# Fitting a nanobody to the flagellar hook protein D1 domain

A glutamate on a surface loop stood out at this binding site, where residues from both CDR1 and CDR2 of the starting nanobody converged on it. The target was a bacterial flagellar hook protein FlgE/F/G-like D1 domain-containing protein, of which the sequence shown may be a single domain. All structures and binding effects here came from computation, and none was measured.

Target: MYSMQGIVRKSICNATNQFEKLGYVGNNLANMNTRGYKSVNFEQMLKEDGYITGAVRSDYKQGSIQITSNPYDVAISGVGFIPVVSPEGEVAYTRDGSFKQGKDGYLVTNDDWIVGEGIKIPTNCYKFEIKPNGEVFSYDAADTEPKKLGTIPLVRFASQENLEQAGMNKLVPTEDSGEPELVKDHECFCQNNLENSNTNIYSSVSDMLRLNASMLASMRMMKVVDDMYNKAINIRE

Starting nanobody: QLQLVESGGGLVQAGGSMRLSCAASRNDGIYYYGWHRQAPGKQRELVAKIGVVTTEYADSVKGRFTISRDNTKNTVYLQMNSLKVEDTAVYYCAAYIPRKDETYWGQGTQVTVSS

Backbone model:
């Protein structure tokens, strides 16, 4: 049997924990239209003493793949990330394959990070082709032989759940994630496609409603216990 | 500007091992590090190259030399095992920045393999 003070402390702890989880659910919903976004979950656990604790865990399940009309778009079907390099030399990794031709002719992200180790698109490119293995070709005209421009690398990490978000839909490795490893002999790239966020809007909205109700229930419990305590003090006199 | 400083060269007997280090003063846009060597009277040749996730080796050093990089220290290493007399050369560190189309070179370090 729990004391009234123990019930209040557990109610405060549970309310605080629900508020934290609500923040993570909200961030996932804010990114539901972000290409290649992987949701970040706050997983709650009930301890034997009745207190709730939580752990943050990234969800790297494949998002849906959407066909686009843009030849510079590429989706990854399966496990892996595309390395990108900033103008300042920072290396990051992305699932967002919404690429474009930069002003200098290089294949770049929307914020001007070079894709892979540099793919320069010629000025007279009639057709731009990305093979499933990542090899990139250009054609000068419909009846010409393709020129190989390079290869978009695919990398993976030993512990991808430990990758750190670096903004603009990019990830960076940590000590716990391991180093990037080149994936050889793959057929994972899909040109003219983009990967959608893996955030489930229905479950996220349902979670928000449940968390809000649970938080309100915890606050009501704290008020009931407080009212009972005040009545007990007044009766004693 | 970007400076590359090699260290670790010297004299070693055939069959021995040596590790070269190259420290970069900055990491602004460096995609590749490479080790090149120039023996007396010969052209400078690529020995090993390391990119973001790829490595390449000259055929003459495959299985004997290993290139690695430590991005936290802006340092690239060349581990040379089973050294031969023909490996005697000045070894140069290089860094390549693609959008500037520029290659930066170190001053070189002498490696001499005696029989």
């Amino acid at each position: 049997m729990y004391s009234m003070q123990g019930i209040v402390r557990k109610s405060i702890c549970n309310a605080t924990n629900q508020f934290e989880k609500l923040g993570y659910v909200g961030n996932n919903l804010a990114n539901m239209n972000t290409r290649g976004y992987k949701s970040v979950n706050f997983e709650q656990m009930l301890k034997e003493d009745g207190y709730i604790t939580g752990a943050v865990r990234s969800d790297y399940k494949q998002g849906s793949i959407q066909i686009t009309s843009n030849p510079y778009d590429v989706a990854i079907s399966g496990v892996g990330f595309i390395p990108v390099v900033s103008p300042e030399g920072e290396v990051a990794y992305t699932r967002d394959g919404s690429f474009k031709q930069g002003k200098d002719g290089y294949l770049v992200t929307n914020d001007d990070w070079i894709v892979g180790e540099g793919i320069k698109i010629p000025t007279n490119c009639y057709k731009f082709e990305i093979k499933p293995n990542g090899e990139v070709f250009s054609y000068d005209a419909a009846d010409t032989e393709p020129k190989k421009l390079g290869t978009i690398p695919l990398v993976r990490f030993a512990s991808q759940e430990n990758l750190e978000q670096a903004g603009m839909n990019k990830l960076v490795p940590t000590e716990d994630s391991g180093e990037p490893e080149l994936v050889k002999d793959h057929e994972c790239f899909c040109q003219n496609n983009l990967e959608n966020s893996n955030t489930n809007i229905y479950s996220s909205v349902s979670d928000m409603l449940r968390l809000n109700a649970s938080m309100l229930a915890s606050m009501r419990m704290m008020k009931v216990v407080d009212d009972m305590y005040n009545k007990a003090i007044n009766i004693r006199e | 500007q970007l400076q590359l400083v090699e260290s670790g060269g010297g004299l070693v007997q055939a069959g021995g091992s040596m590790r070269l280090s190259c420290a970069a003063s900055r990491n602004d846009g460096i995609y590749y590090y490479g080790w090149h060597r120039q023996a007396p009277g010969k052209q400078r040749e690529l020995v090993a190259k390391i990119g973001v996730v790829t490595t390449e080796y000259a055929d003459s050093v495959k299985g004997r030399f290993t290139i690695s990089r430590d991005n936290t220290k802006n340092t690239v290493y060349l581990q040379m095992n089973s050294l031969k007399v023909e490996d005697t050369a000045v070894y140069y560190c290089a860094a390549y920045i693609p959008r500037k189309d520029e290659t930066y070179w170190g001053q070189g370090t002498q490696v001499t393999v005696s029989s």

Numbering runs sequentially along each chain, without an antibody scheme. The glutamate was target E117. Each round mutated the best design so far, beginning with this nanobody.

## CDR1 and the CDR2 valine patch

Round 1 paired Y31D in CDR1 with V53L in CDR2, and the variant underperformed badly in silico. Binder Y31 had rested against target V85, I114 and E117, and binder V53 against target P153 and V155. The variant could not be placed reliably on the target. An aspartate near E117 may have been repelled, or leucine may have crowded the nonpolar patch, but the two effects could not be separated.

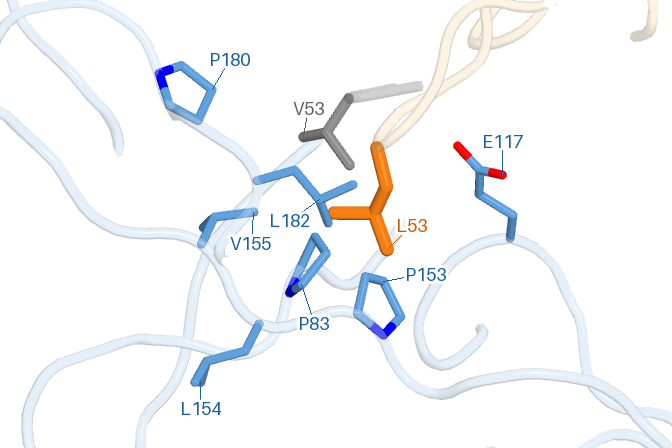
V53L, laid onto the earlier design's pose near target P153, V155 and L182, with the old side chain gray, the new one orange and target residues blue. Each close-up shows one of several predicted models, with close polar atoms joined by dashes; the description keeps to bonds found in a majority of the models.

Round 2 combined G29K with V53E and gave a far poorer predicted binder. G29 in CDR1 had only grazed target P87, E88 and G89, whereas V53 had sat against target P153 and V155. No dependable complex emerged. Burying a carboxylate against nonpolar side chains is usually costly, though the loss of a flexible glycine could also have contributed.

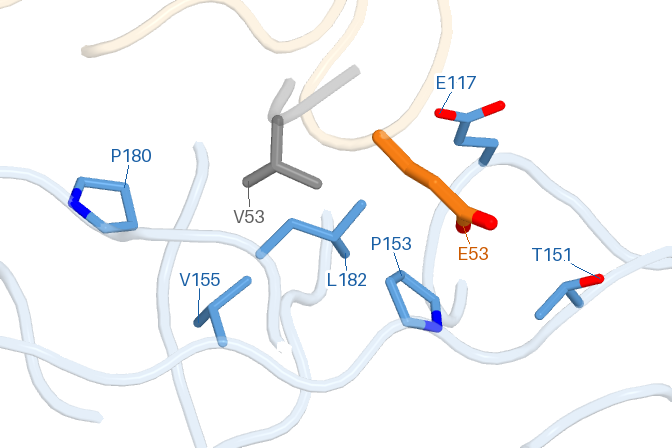
V53E beside target P153, V155 and L182.

## CDR3 and the target aspartates

In round 3, the CDR3 mutation R99H was expected to reduce affinity sharply. The arginine had formed salt bridges with target D104 and D112, hydrogen-bonded to the D112 backbone and lain against I114. With histidine, the binding mode was too uncertain to read. This shorter, mostly neutral side chain probably could not reach the same partners.

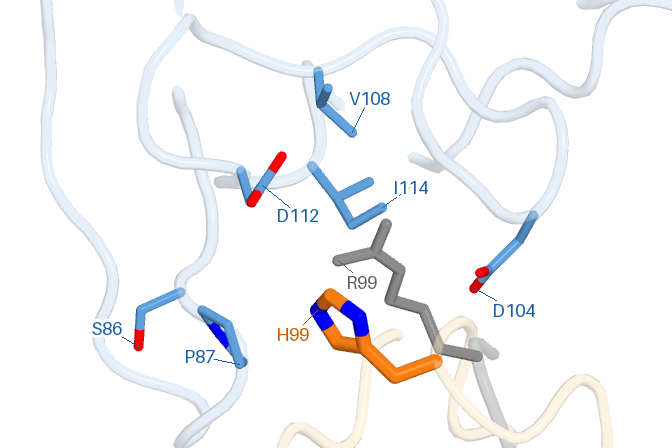
R99H near target D104, D112 and I114.

Round 4 tried R99K, which also underperformed by a wide margin in silico. Lysine kept a positive charge for target D104 and D112, yet yielded no trustworthy placement. Charge alone was apparently insufficient, and arginine's flat end group and its hydrogen bond to the target backbone may have mattered more. The starting nanobody remained the best design so far.

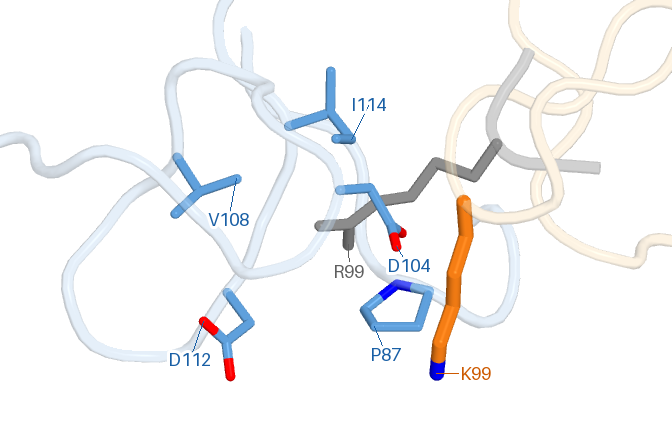
R99K near target D104, V108, D112 and I114.

## The surface around target V85 and I114

Round 5 introduced Y31T and produced a better predicted binder, so the mutation was kept. Threonine gave up tyrosine's contact with target I114, but still touched V85 and E117 and added a hydrogen bond to the E117 backbone. Binder N27 also settled against target G89. A short side chain with its hydroxyl near the main chain may have let CDR1 sit more snugly.

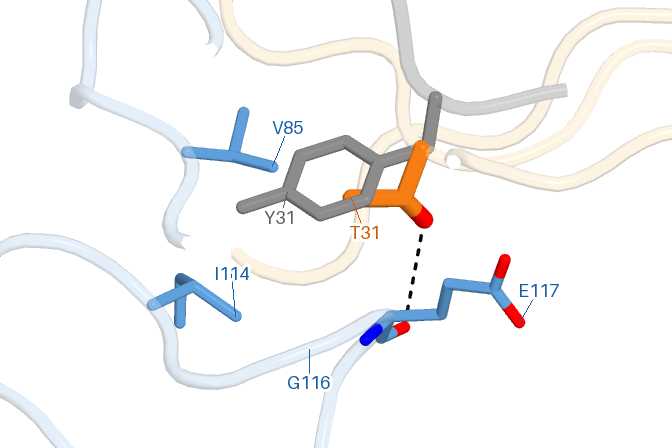
Y31T among target V85, I114, G116 and E117.

In round 6, R99Y outperformed the T31 design in silico and was carried forward. The salt bridges disappeared, but tyrosine hydrogen-bonded to the backbone of target V85, D112 and I114 while nestling against S86, P87 and I114. Nearby, binder Y96 and D101 gained contacts with target Y106, and binder P98 with I114. Hydrogen bonds from binder Y32 to target E117 and from the P98 backbone to Y106 were lost.

Taken with histidine and lysine, this suggested that position 99 favored a long, flat side chain able to bond to the target backbone, whether charged or not.

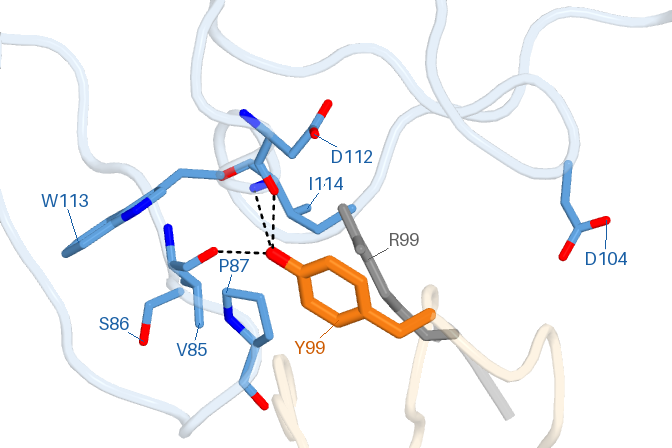
R99Y with target V85, S86, P87, D112 and I114.

## Between target V91 and E117

Round 7 made the CDR2 mutation V52Y, and the result was a much poorer predicted binder. Valine had leaned on target V91 while its backbone hydrogen-bonded to E117. The tyrosine variant found no convincing position on the target. Its large ring plausibly did not fit where the two chains approached so closely.

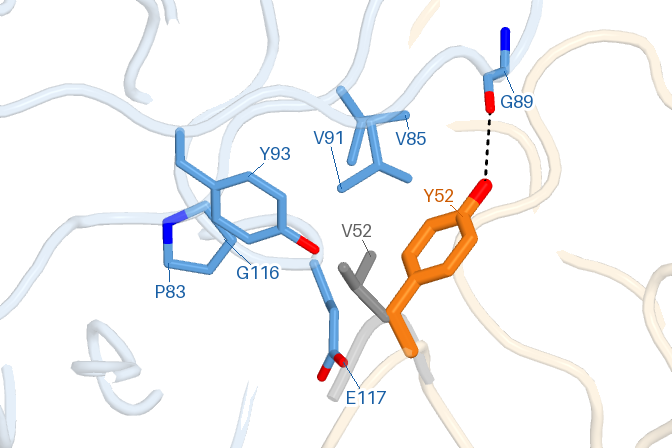
V52Y near target V85, V91, Y93 and E117.

Round 8 brought together T31A and V52I, a pair expected to reduce affinity greatly. Alanine lacked the hydroxyl through which T31 had bonded to the target E117 backbone, and isoleucine added bulk beside target V91. Either could have hurt, and there was no reliable model of the complex to distinguish them. T31 and V52 stayed.

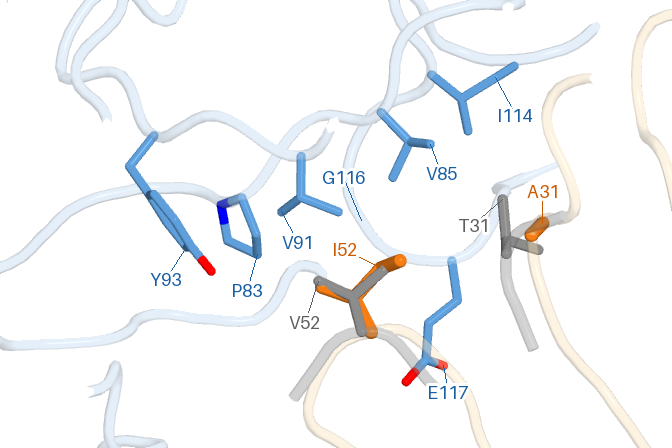
V52I and T31A near target V85, V91, I114 and E117.

## CDR3 along target Y106

With Y96F in round 9, the nanobody became a better predicted binder, and the mutation was retained. Binder Y96 had both pressed against target Y106 and hydrogen-bonded to it, while phenylalanine kept only the packing. The ring therefore seemed to be the useful part. A hydroxyl must shed water to enter an interface, and its hydrogen bond here may not have repaid that cost.

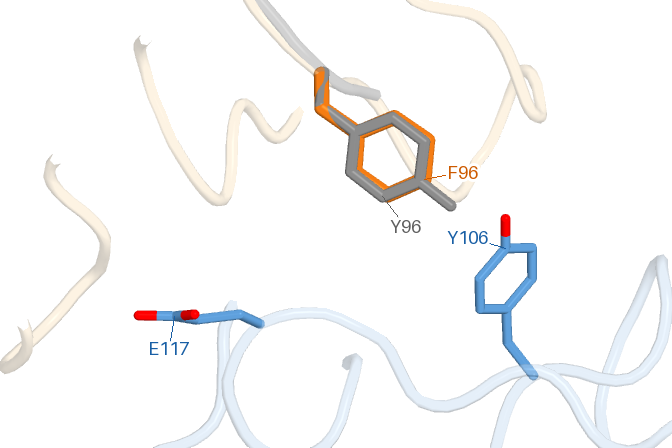
Y96F with target Y106 and E117.

Round 10 tested P98F, which underperformed heavily in silico and was dropped. Like proline, phenylalanine contacted target Y106 and I114, but the interface changed elsewhere. Binder T31 lost its contact with target V85 and its bond to the E117 backbone, and binder Y99 lost its bond to the V85 backbone. New contacts from binder V53 to target P83 and from binder T54 to E117 did not compensate. Replacing a compact, rigid proline probably shifted how the loops sat.

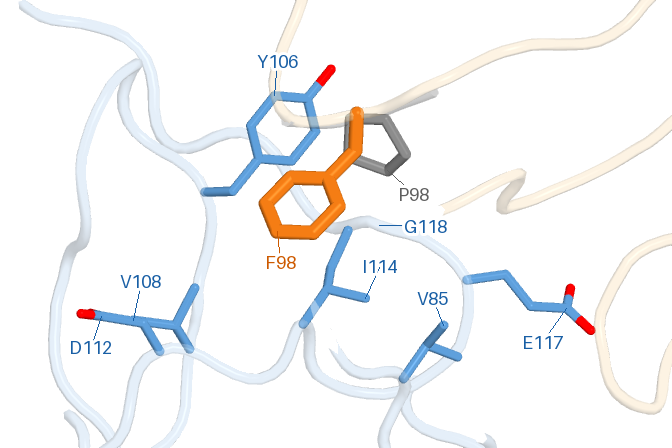
P98F near target Y106, V108 and I114.

## The CDR1 and CDR3 margins

In round 11, N27Y in CDR1 gave a poorer predicted binder and was set aside. By then, the asparagine only brushed target P87, E88 and G89, and tyrosine made no lasting contact at all. The backbone of binder V53 gained a hydrogen bond to target E117, so the contacts did not readily explain the decline.

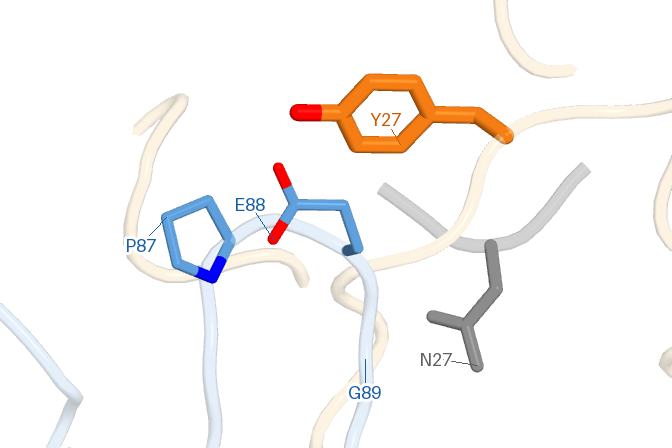
N27Y beside target P87, E88 and G89.

Round 12 joined Y32T in CDR1 with I97T in CDR3, and together they were expected to enhance affinity. Both were kept. Position 32 only skimmed target E117 before and after, and position 97 had no persistent target contact in either form. The contacts left the gain unexplained, and neither mutation could be credited alone.

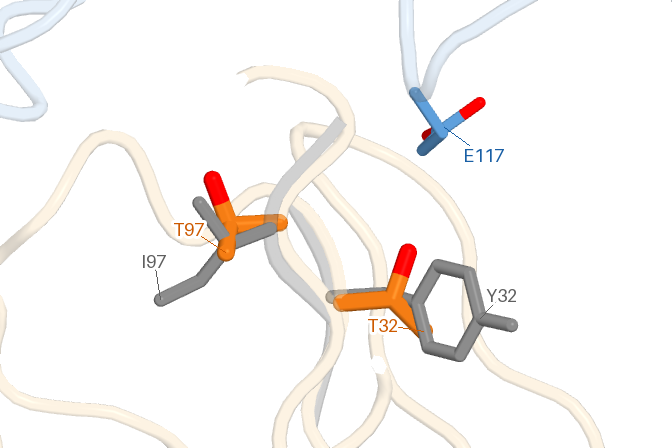
Y32T and I97T with target E117.

## The face formed by target Y106 and K120

Round 13 made F96L, which underperformed the best design so far in silico. Phenylalanine had lain against target Y106, whereas leucine lost that contact and merely grazed E117. Binder D101 also came up against target D104, bringing like charges together. Since tyrosine and phenylalanine had both reached Y106, an aromatic ring appeared to suit this position, and F96 stayed.

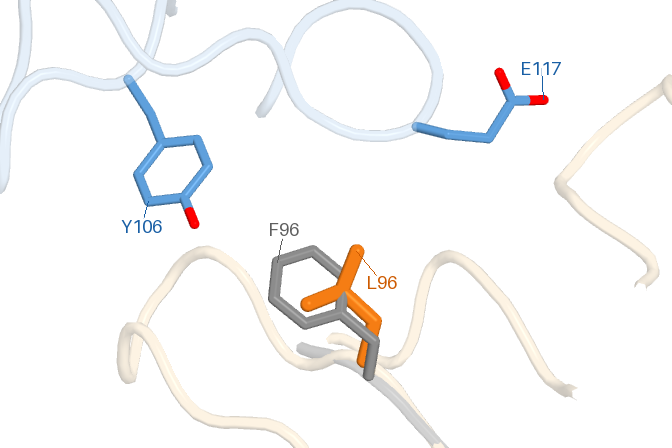
F96L with target Y106 and E117.

In round 14, D28S in CDR1 and D101T in CDR3 made a far poorer predicted binder, and neither was kept. Position 28 scarcely met target P87 with either side chain. D101, however, had packed against and hydrogen-bonded to target Y106 and formed a salt bridge with K120. Threonine hardly reached either, and binder F96 lost its contact with Y106 too. This pointed to D101T as the likelier cause, although it was not tested alone.

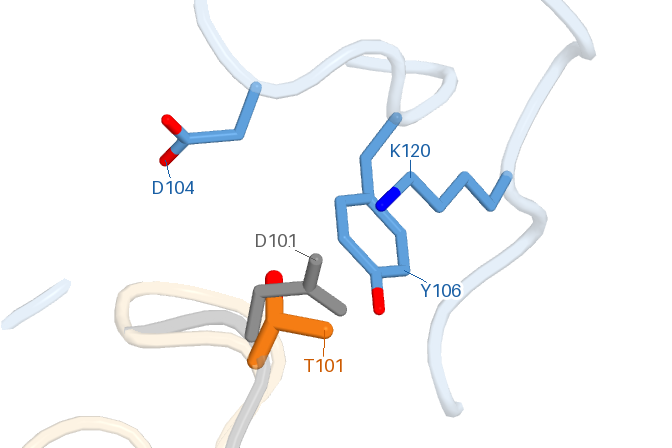
D101T near target D104, Y106 and K120.

## The whole interface

The overall best design came from round 12 and carried Y31T, Y32T, Y96F, I97T and R99Y. It was a far better predicted binder than the starting nanobody, and its interface was modelled with confidence.

Final nanobody: QLQLVESGGGLVQAGGSMRLSCAASRNDGITTYGWHRQAPGKQRELVAKIGVVTTEYADSVKGRFTISRDNTKNTVYLQMNSLKVEDTAVYYCAAFTPYKDETYWGQGTQVTVSS

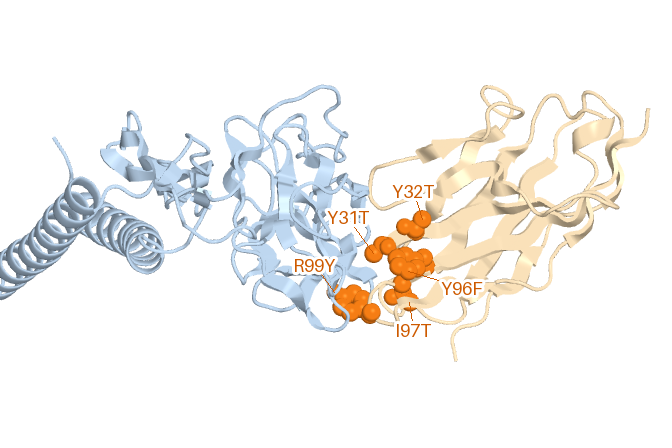
The final complex, with the target pale blue, the binder pale orange and side chains that differ from the start as orange spheres.

The predictions favored a binder that gathered hydrogen bonds around target E117, using the small hydroxyl side chains of T31 and T54 and the backbone of V52. Compact valines at binder positions 52 and 53 covered target V91, P153 and V155. Every larger or charged replacement there fared poorly, although only V52Y was tested alone.

In CDR3, they favored tyrosine at 99 to reach the target backbone at V85, D112 and I114, phenylalanine at 96 against Y106, proline at 98 against Y106 and I114, and probably aspartate at 101 to link Y106 and K120. Threonines at 32 and 97 were favored as a pair, for unclear reasons. The changes to avoid, by these predictions, were histidine or lysine at 99, large rings at 27, 52 or 98, and loss of the aromatic ring at 96.